# Substitutions in a nanobody directed at an SH3-like domain-containing protein

The target was an SH3-like domain-containing protein from Actinophytocola sp., possibly a single domain of it, with the sequence: MTLEPGLAVRTRLHSASGHTRLPIYVRGRPGTVHALRGHFPFPDELARHGRAEPQALYCVRFLATDLWGPDAGEHRVYLDLFESYLEIEG

The starting binder was a 117-residue nanobody (VHH): QVQLQESGGGLVQPGGSLRLSCAASGSISNSYLIGWYRQAPGKQREPVAISDSEGETDYAEPVKGRFTISRDNAQNKVYLQMNSLKPEDTAVYYCWLERRRTGRNSWGQGTQVTVSS

Predicted starting complex, target first:
């Protein structure tokens, strides 16, 4: 299923494989899908098996205050995140 | 809104240990996430330990193996056990919790941890 721009998502604490490439400040955080970047080999699988089926890579928007607390400023942070790192928020 | 109050900070020598406590004014069993952030002088506040409602935990790389987050739902307390402390751990430590995506994040006032000879 393709995630549409504007969809509310939340990052997982860990990827489905149990390994994570995410910095801690973006784990378990609410965000909004901004855009689909394309499909690319998933790095966790590639590192484990030397190959990976392509997985959707999304640009996800976060509020800085949701990442670092009330004094973080009013800017937004955009990160490219593989689908395996995301959950749909309700 | 839940109010949070940290305690247990202080001055400790390198290699020492501290246990931070966070008392919540209400139930923490409904928390989506709980955790600890820290802020060193001149730096942005950053997370150091998080725990979700399923009991999964994660830690910032510099503290893995040295810090342990835990909770006592019956007493509405969150803890951070800090072992093998280094001068780089010197910071104000903040307790926080989030009840749900659309709910409020609650932050404590912070407790100072200083690691120095």
């Amino acid at each position: 299923m393709t995630l549409e721009p504007g969809l509310a998502v939340r990052t997982r604490l860990h990827s489905a494989s149990g390994h994570t490439r995410l910095p801690i400040y973006v784990r378990g955080r609410p965000g909004t899908v901004h855009a689909l970047r394309g499909h690319f080999p998933f790095p966790d699988e590639l590192a484990r098996h030397g190959r990976a089926e392509p997985q959707a890579l999304y640009c996800v928007r976060f509020l800085a205050t949701d990442l670092w607390g009330p004094d973080a400023g009013e800017h937004r942070v955009y990160l490219d995140l593989f689908e395996s790192y995301l959950e749909i928020e309700g | 809104q839940v109010q949070l109050q940290e305690s247990g900070g202080g001055l400790v020598q390198p290699g020492g240990s501290l246990r931070l406590s966070c008392a919540a004014s209400g139930s923490i069993s409904n928390s989506y996430l709980i955790g600890w952030y820290r802020q060193a002088p001149g730096k942005q506040r950053e997370p150091v330990a998080i725990s979700d409602s399923e009991g999964e935990t994660d830690y910032a790389e510099p503290v893995k193996g040295r810090f342990t987050i835990s909770r006592d739902n019956a007493q509405n307390k969150v803890y951070l056990q800090m072992n093998s402390l280094k001068p780089e751990d010197t910071a104000v430590y903040y307790c926080w919790l989030e009840r749900r995506r659309t709910g409020r994040n609650s932050w404590g006032q912070g407790t100072q941890v200083t690691v120095s000879s």

The modelled site on the target took in helical residues (I24, Y25, T65 to W68), strand residues (A8, R10, G28 to P30, L63) and loops (L13, H14, R27, G69 to A72, E89, G90). Residues are numbered sequentially along each chain, not by an antibody scheme. Every structure and every effect on binding described here was computed, and none was measured. Each variant was made from, and compared with, the best design up to that point, called the baseline.

## D52N and D58S

The first variant replaced two aspartates in the binder's CDR2, through D52N and D58S. Their original contacts were unknown, because the starting design could not be placed reliably on the target. The pair was predicted to improve binding and became the baseline. N52 now rested on target L13, while S58 lay against target R27 and hydrogen-bonded to it. Neutral polar side chains may have suited this partly hydrophobic surface better than carboxylates, although neither substitution could be credited alone.

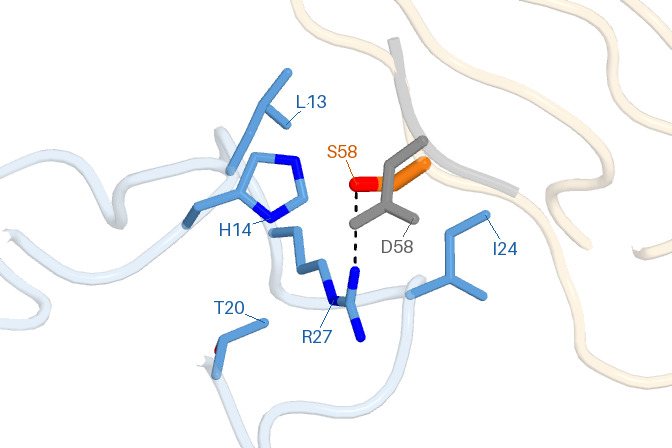
D58S near target L13, H14, I24 and R27, with the old side chain in gray, the new one in orange and target residues in blue. Throughout, dashed lines are the polar contacts of just the one model drawn; some don't hold up in repeat predictions, and the text doesn't count them.

## I50D

I50D put an acid in place of a CDR2 isoleucine that sat against target L13, I24 and R27. By the model, this variant was far less likely to bind. It had no dependable position on the target. Despite the nearby arginine, aspartate probably lost hydrophobic contact and was costly to strip of water beside two aliphatic side chains.

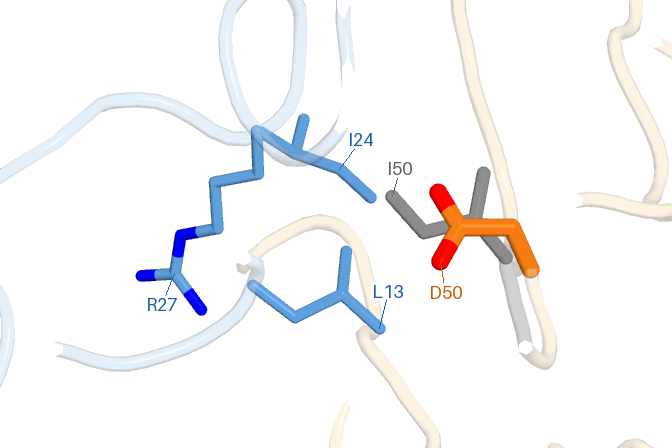
I50D, overlaid on the baseline's pose, with target L13, I24 and R27.

## E56S

Binder E56, in CDR2, lay along target L13 and H14 before being shortened by E56S. The substitution was predicted to impair binding. The model could no longer settle on a complex, perhaps because serine lacked the reach to cover this target loop.

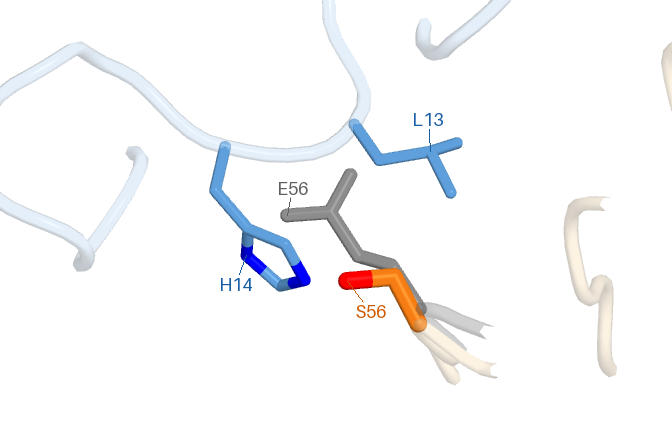
E56S beside target L13 and H14.

## N105H

In CDR3, N105H replaced an asparagine that only grazed target R29 and D66. The model judged the variant less likely to bind. Its placement became uncertain. The imidazole ring may have fitted poorly, but such light original contacts offered little explanation.

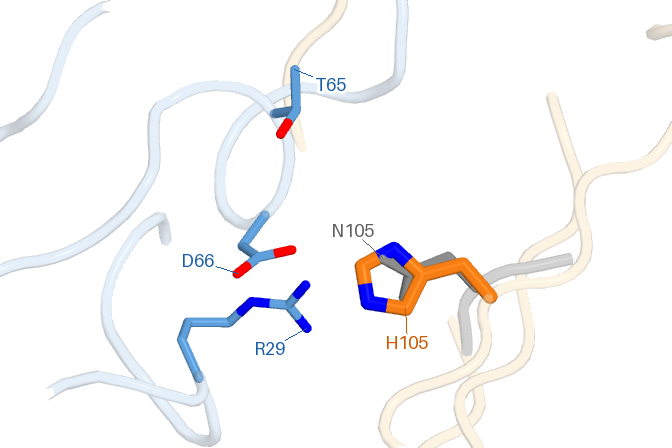
N105H with target R29, T65 and D66.

## S51H

S51H enlarged a CDR2 serine that made only glancing contact with target L13. Impaired binding was predicted. No reliable arrangement of the two proteins emerged. Since the serine contributed little directly, histidine may have disturbed the nanobody's own structure between I50 and N52.

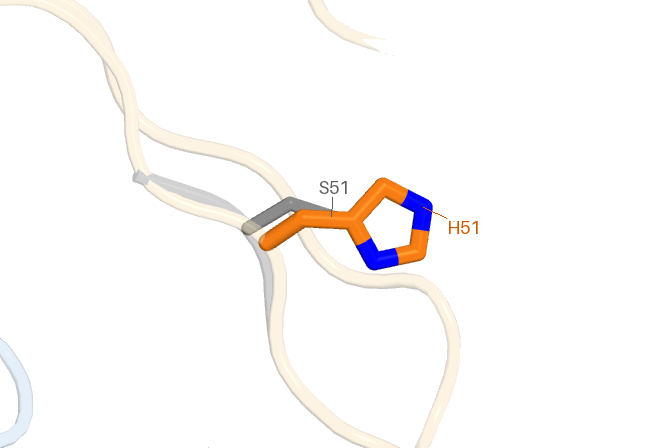
S51H, with no target residue near enough to be shown.

## Y32K

The CDR1 tyrosine replaced in Y32K brushed target R10 and E89. This variant was more likely to bind, by the model, and was carried forward. K32 formed a salt bridge with target E89 and lay against target R10, despite their like charges. Elsewhere, binder framework residue Y37 gained contact with target L67. The flexible lysine may have reached the acid while allowing the nanobody to sit more closely.

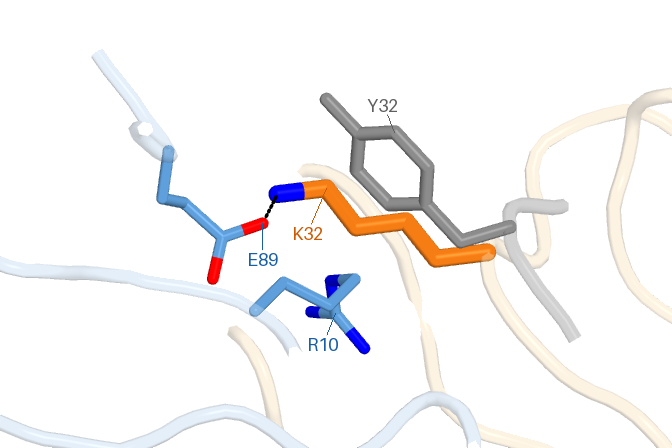
Y32K with target R10 and E89.

## Y59Q

Y59Q exchanged a CDR2 tyrosine that skimmed target I24. Predicted binding was essentially unchanged, and the baseline was retained. Glutamine made the same faint contact, suggesting that the aromatic ring added little here.

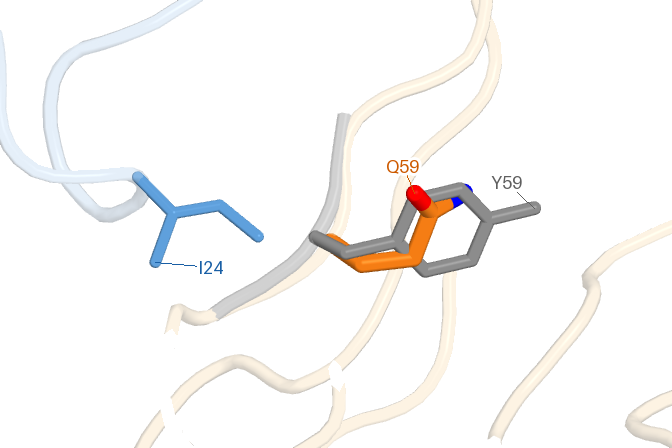
Y59Q next to target I24.

## S51A and Y59W

Two CDR2 substitutions, S51A and Y59W, were combined. In this baseline S51 had no consistent target contact, and Y59 still skimmed target I24. Together they were predicted to impair binding severely. A51 just reached target L13 and W59 just reached I24, but binder Y37 lost its hydrogen bond to the backbone of target L67 and its contacts with L67 and W68. Either substitution might have shifted the nanobody enough to loosen this separate patch.

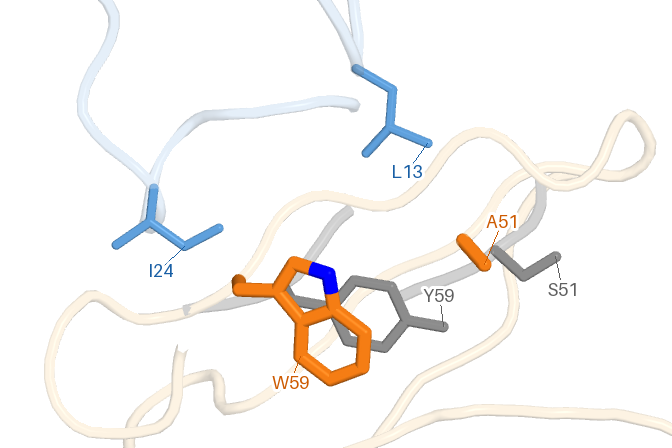
Y59W and S51A with target L13 and I24.

## S58D and N105W

S58D restored the original aspartate where serine hydrogen-bonded to target R27, while N105W replaced an asparagine now lightly touching target T65 and D66. The model found this combination much less likely to bind. It yielded no trustworthy complex. The returning charge, the bulky indole or both could have been responsible.

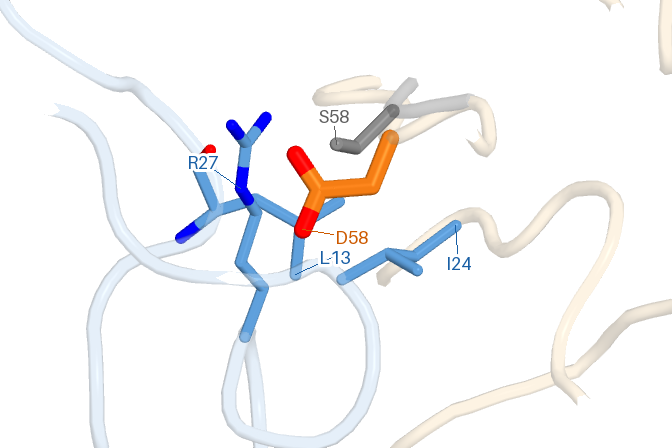
S58D, overlaid on the baseline's pose, with target L13, I24 and R27.

## K32L and S58D

S58D was next paired with K32L. Binder K32 had rested on target R10 and formed a salt bridge with E89, and S58 had held its hydrogen bond to target R27. A large impairment of binding was predicted. D58 contacted target H14 and R27 and made a salt bridge with the arginine, but L32 only grazed R10, and binder Y37 lost target L67. The new ion pair evidently did not make up for the losses, though the damage could not be assigned to either substitution.

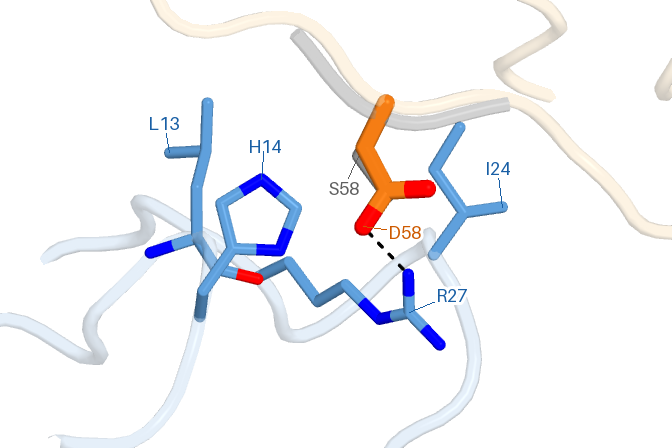
S58D with target L13, H14, I24 and R27.

## E98G

E98G removed the side chain of a CDR3 glutamate that formed a salt bridge with target R10. The substitution was predicted to improve binding and entered the baseline. G98 itself had no steady target contact, and binder K32 lost both its salt bridge to target E89 and its close approach to the charge of R10. However, binder R99 gained a backbone hydrogen bond to target R10 and contact with P30, and binder R45 met target P70. Glycine probably gave CDR3 the room or flexibility to settle into a fit worth more than the lost ion pairs.

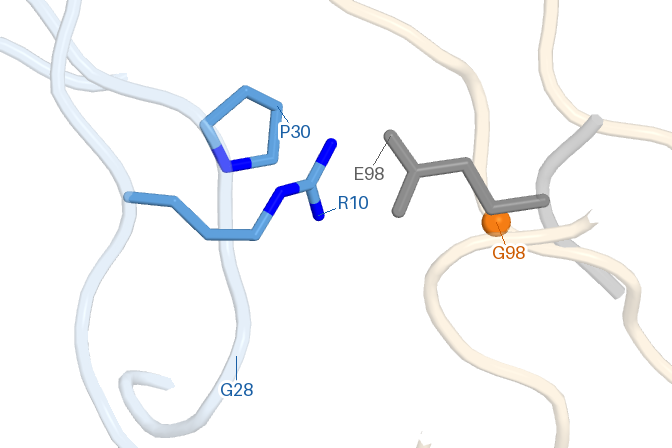
E98G with target R10, G28 and P30.

## E54R

E54R reversed the charge of a CDR2 residue with no persistent target contact. By the model, the variant was about as likely to bind as the baseline, which stayed in place. R54 formed a salt bridge with target E87 but also approached the positive charge of target R12, so attraction and repulsion may have cancelled.

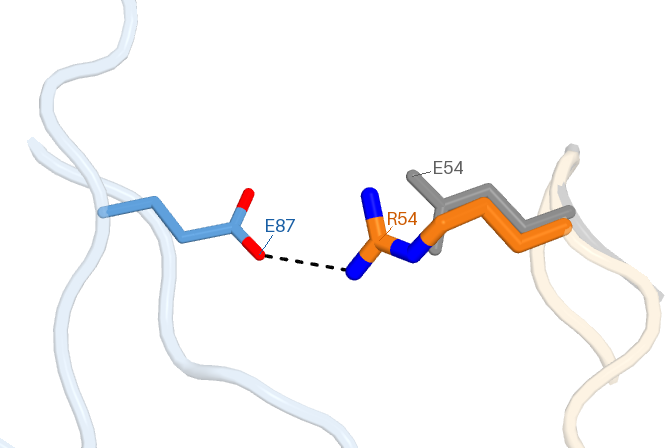
E54R with target E87.

## L33I

L33I swapped a CDR1 leucine, which lay against target G28 and R29, for its isomer. Modest as the substitution was, it was predicted to impair binding greatly. I33 kept G28 but lost R29, and binder Y37 again lost target L67. Branching nearer the backbone apparently gave the wrong shape for this stretch of strand.

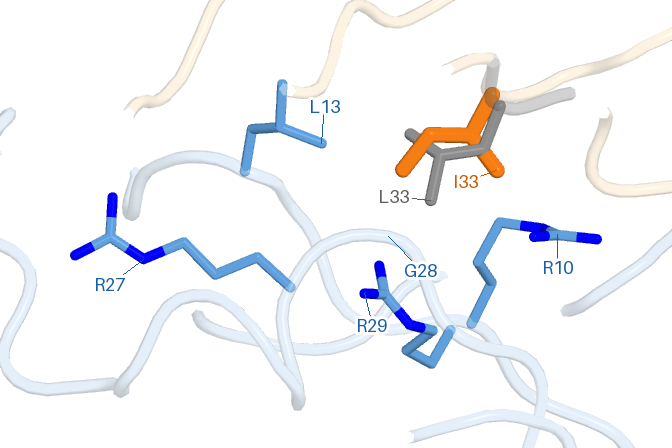
L33I with target R10, L13, R27, G28 and R29.

## S58F

With S58F, an aromatic ring replaced the binder hydroxyl that hydrogen-bonded to target R27. The variant was far less likely to bind, according to the model. It could not be docked with any certainty. Phenylalanine could not supply that side-chain hydrogen bond and was probably too large for the space.

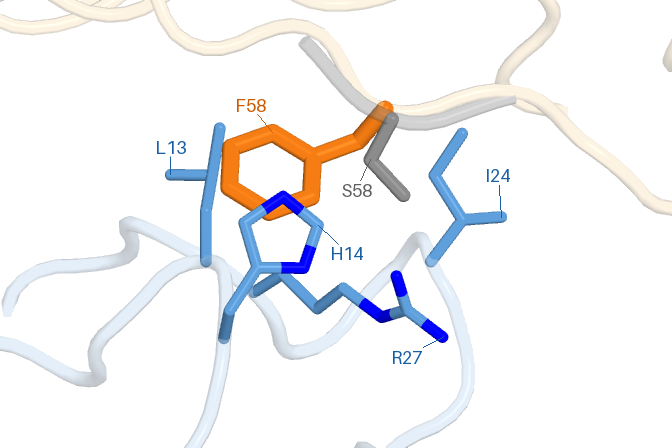
S58F, overlaid on the baseline's pose, with target L13, H14, I24 and R27.

## N30S

N30S altered a CDR1 asparagine that made no regular contact with the target. The model predicted no appreciable effect on binding, and the substitution was not kept. Serine likewise stayed clear of the target, as expected for a position outside the interface.

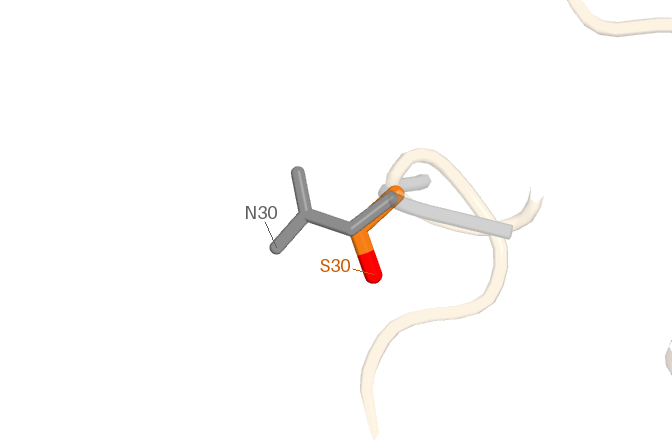
N30S, with no target residue within drawing range.

## L33F and R99D

L33F enlarged the leucine lying on target G28 and R29. It was combined with R99D, at a CDR3 arginine that contacted target P30, formed a salt bridge with D66 and made a backbone hydrogen bond to R10. Binding was predicted to be strongly impaired. No credible complex remained. Aspartate would have faced the like charge of target D66, and phenylalanine may have crowded the strand, but their effects were not separated.

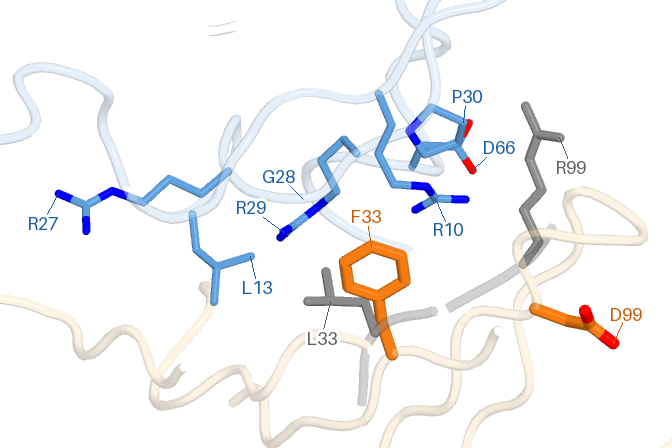
L33F and R99D, overlaid on the baseline's pose, with target R10, G28, R29, P30 and D66.

## N52V

Binder N52, which rested on target L13, was made hydrophobic by N52V. This left the nanobody much less likely to bind, by the model. Its position on the target became unresolved. Although valine might seem a natural partner for leucine, asparagine's polar amide or backbone preferences may have been needed to shape CDR2.

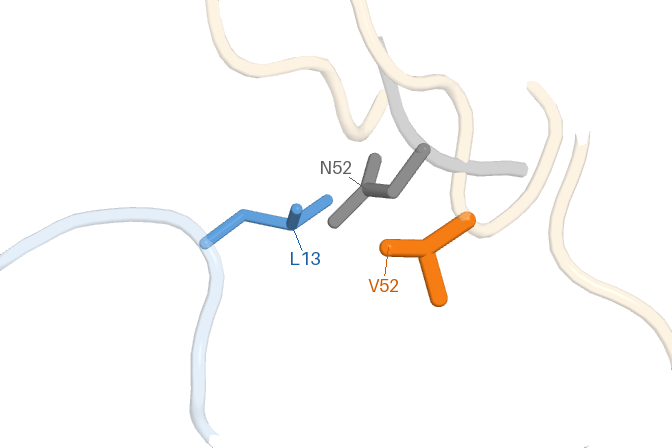
N52V beside target L13.

## N52W

N52W placed a much larger side chain at the same contact with target L13. The predicted result was a severe impairment of binding. Again the model found no convincing placement. Crowding was plausible, but given the result with valine, the loss of asparagine itself may have mattered as much as size.

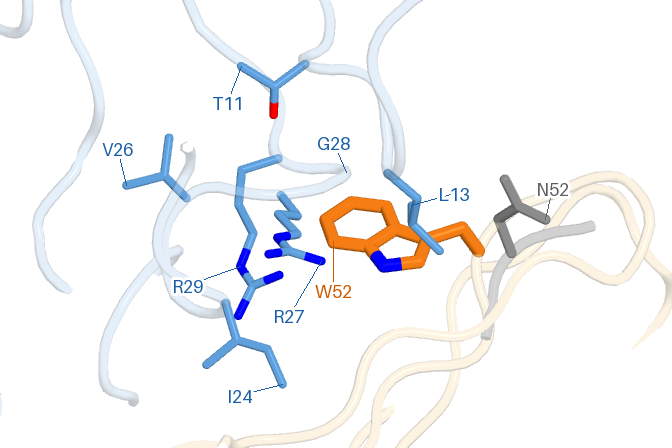
N52W, overlaid on the baseline's pose, with target L13, I24, R27, G28 and R29.

## The resulting design

The best design carried Y32K, D52N, D58S and E98G: QVQLQESGGGLVQPGGSLRLSCAASGSISNSKLIGWYRQAPGKQREPVAISNSEGETSYAEPVKGRFTISRDNAQNKVYLQMNSLKPEDTAVYYCWLGRRRTGRNSWGQGTQVTVSS

It was far more likely to bind than the starting nanobody, by the model, and its interface was predicted with confidence.

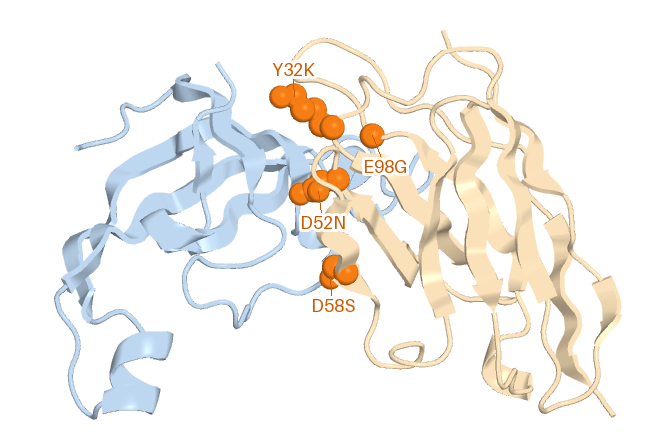
The whole final complex, with the target in pale blue, the binder in pale orange and the side chains that differ from the start as orange spheres.

## What the target asks of a binder

Around target L13, H14, I24 and R27, the predictions favored a CDR2 with hydrophobic isoleucine at 50, asparagine at 52, a long side chain such as glutamate at 56 and a small hydroxyl at 58. The backbone of binder T57 added a hydrogen bond to H14. In CDR1 they favored leucine at 33 against target G28 and R29, and lysine at 32 against R10, although its salt bridge did not persist.

In CDR3 the favored arrangement had glycine at 98, R99 paired with target D66, and N105 hydrogen-bonded to that same acid. Binder R101 met target A8 and E89, and W96 lay on target R29, though neither was varied. The framework, also unvaried, supplied much of the remaining interface. Binder Y37 engaged target R29, L67 and W68, while P47 covered target I24 and Y25, and Q44, R45 and W107 lined target W68 to P70. Every variant seen to lose the Y37 contact with L67 fared far worse in the model.

The predictions argued against an acid at binder position 50, histidine at 51 or 105, valine or tryptophan at 52, serine at 56, phenylalanine at 58 and isoleucine at 33. Aspartate at 58 or 99 was also suspect, though never tested alone. N30S, E54R and Y59Q made little difference. Overall, the model favored a close fit across the whole site over any individual salt bridge.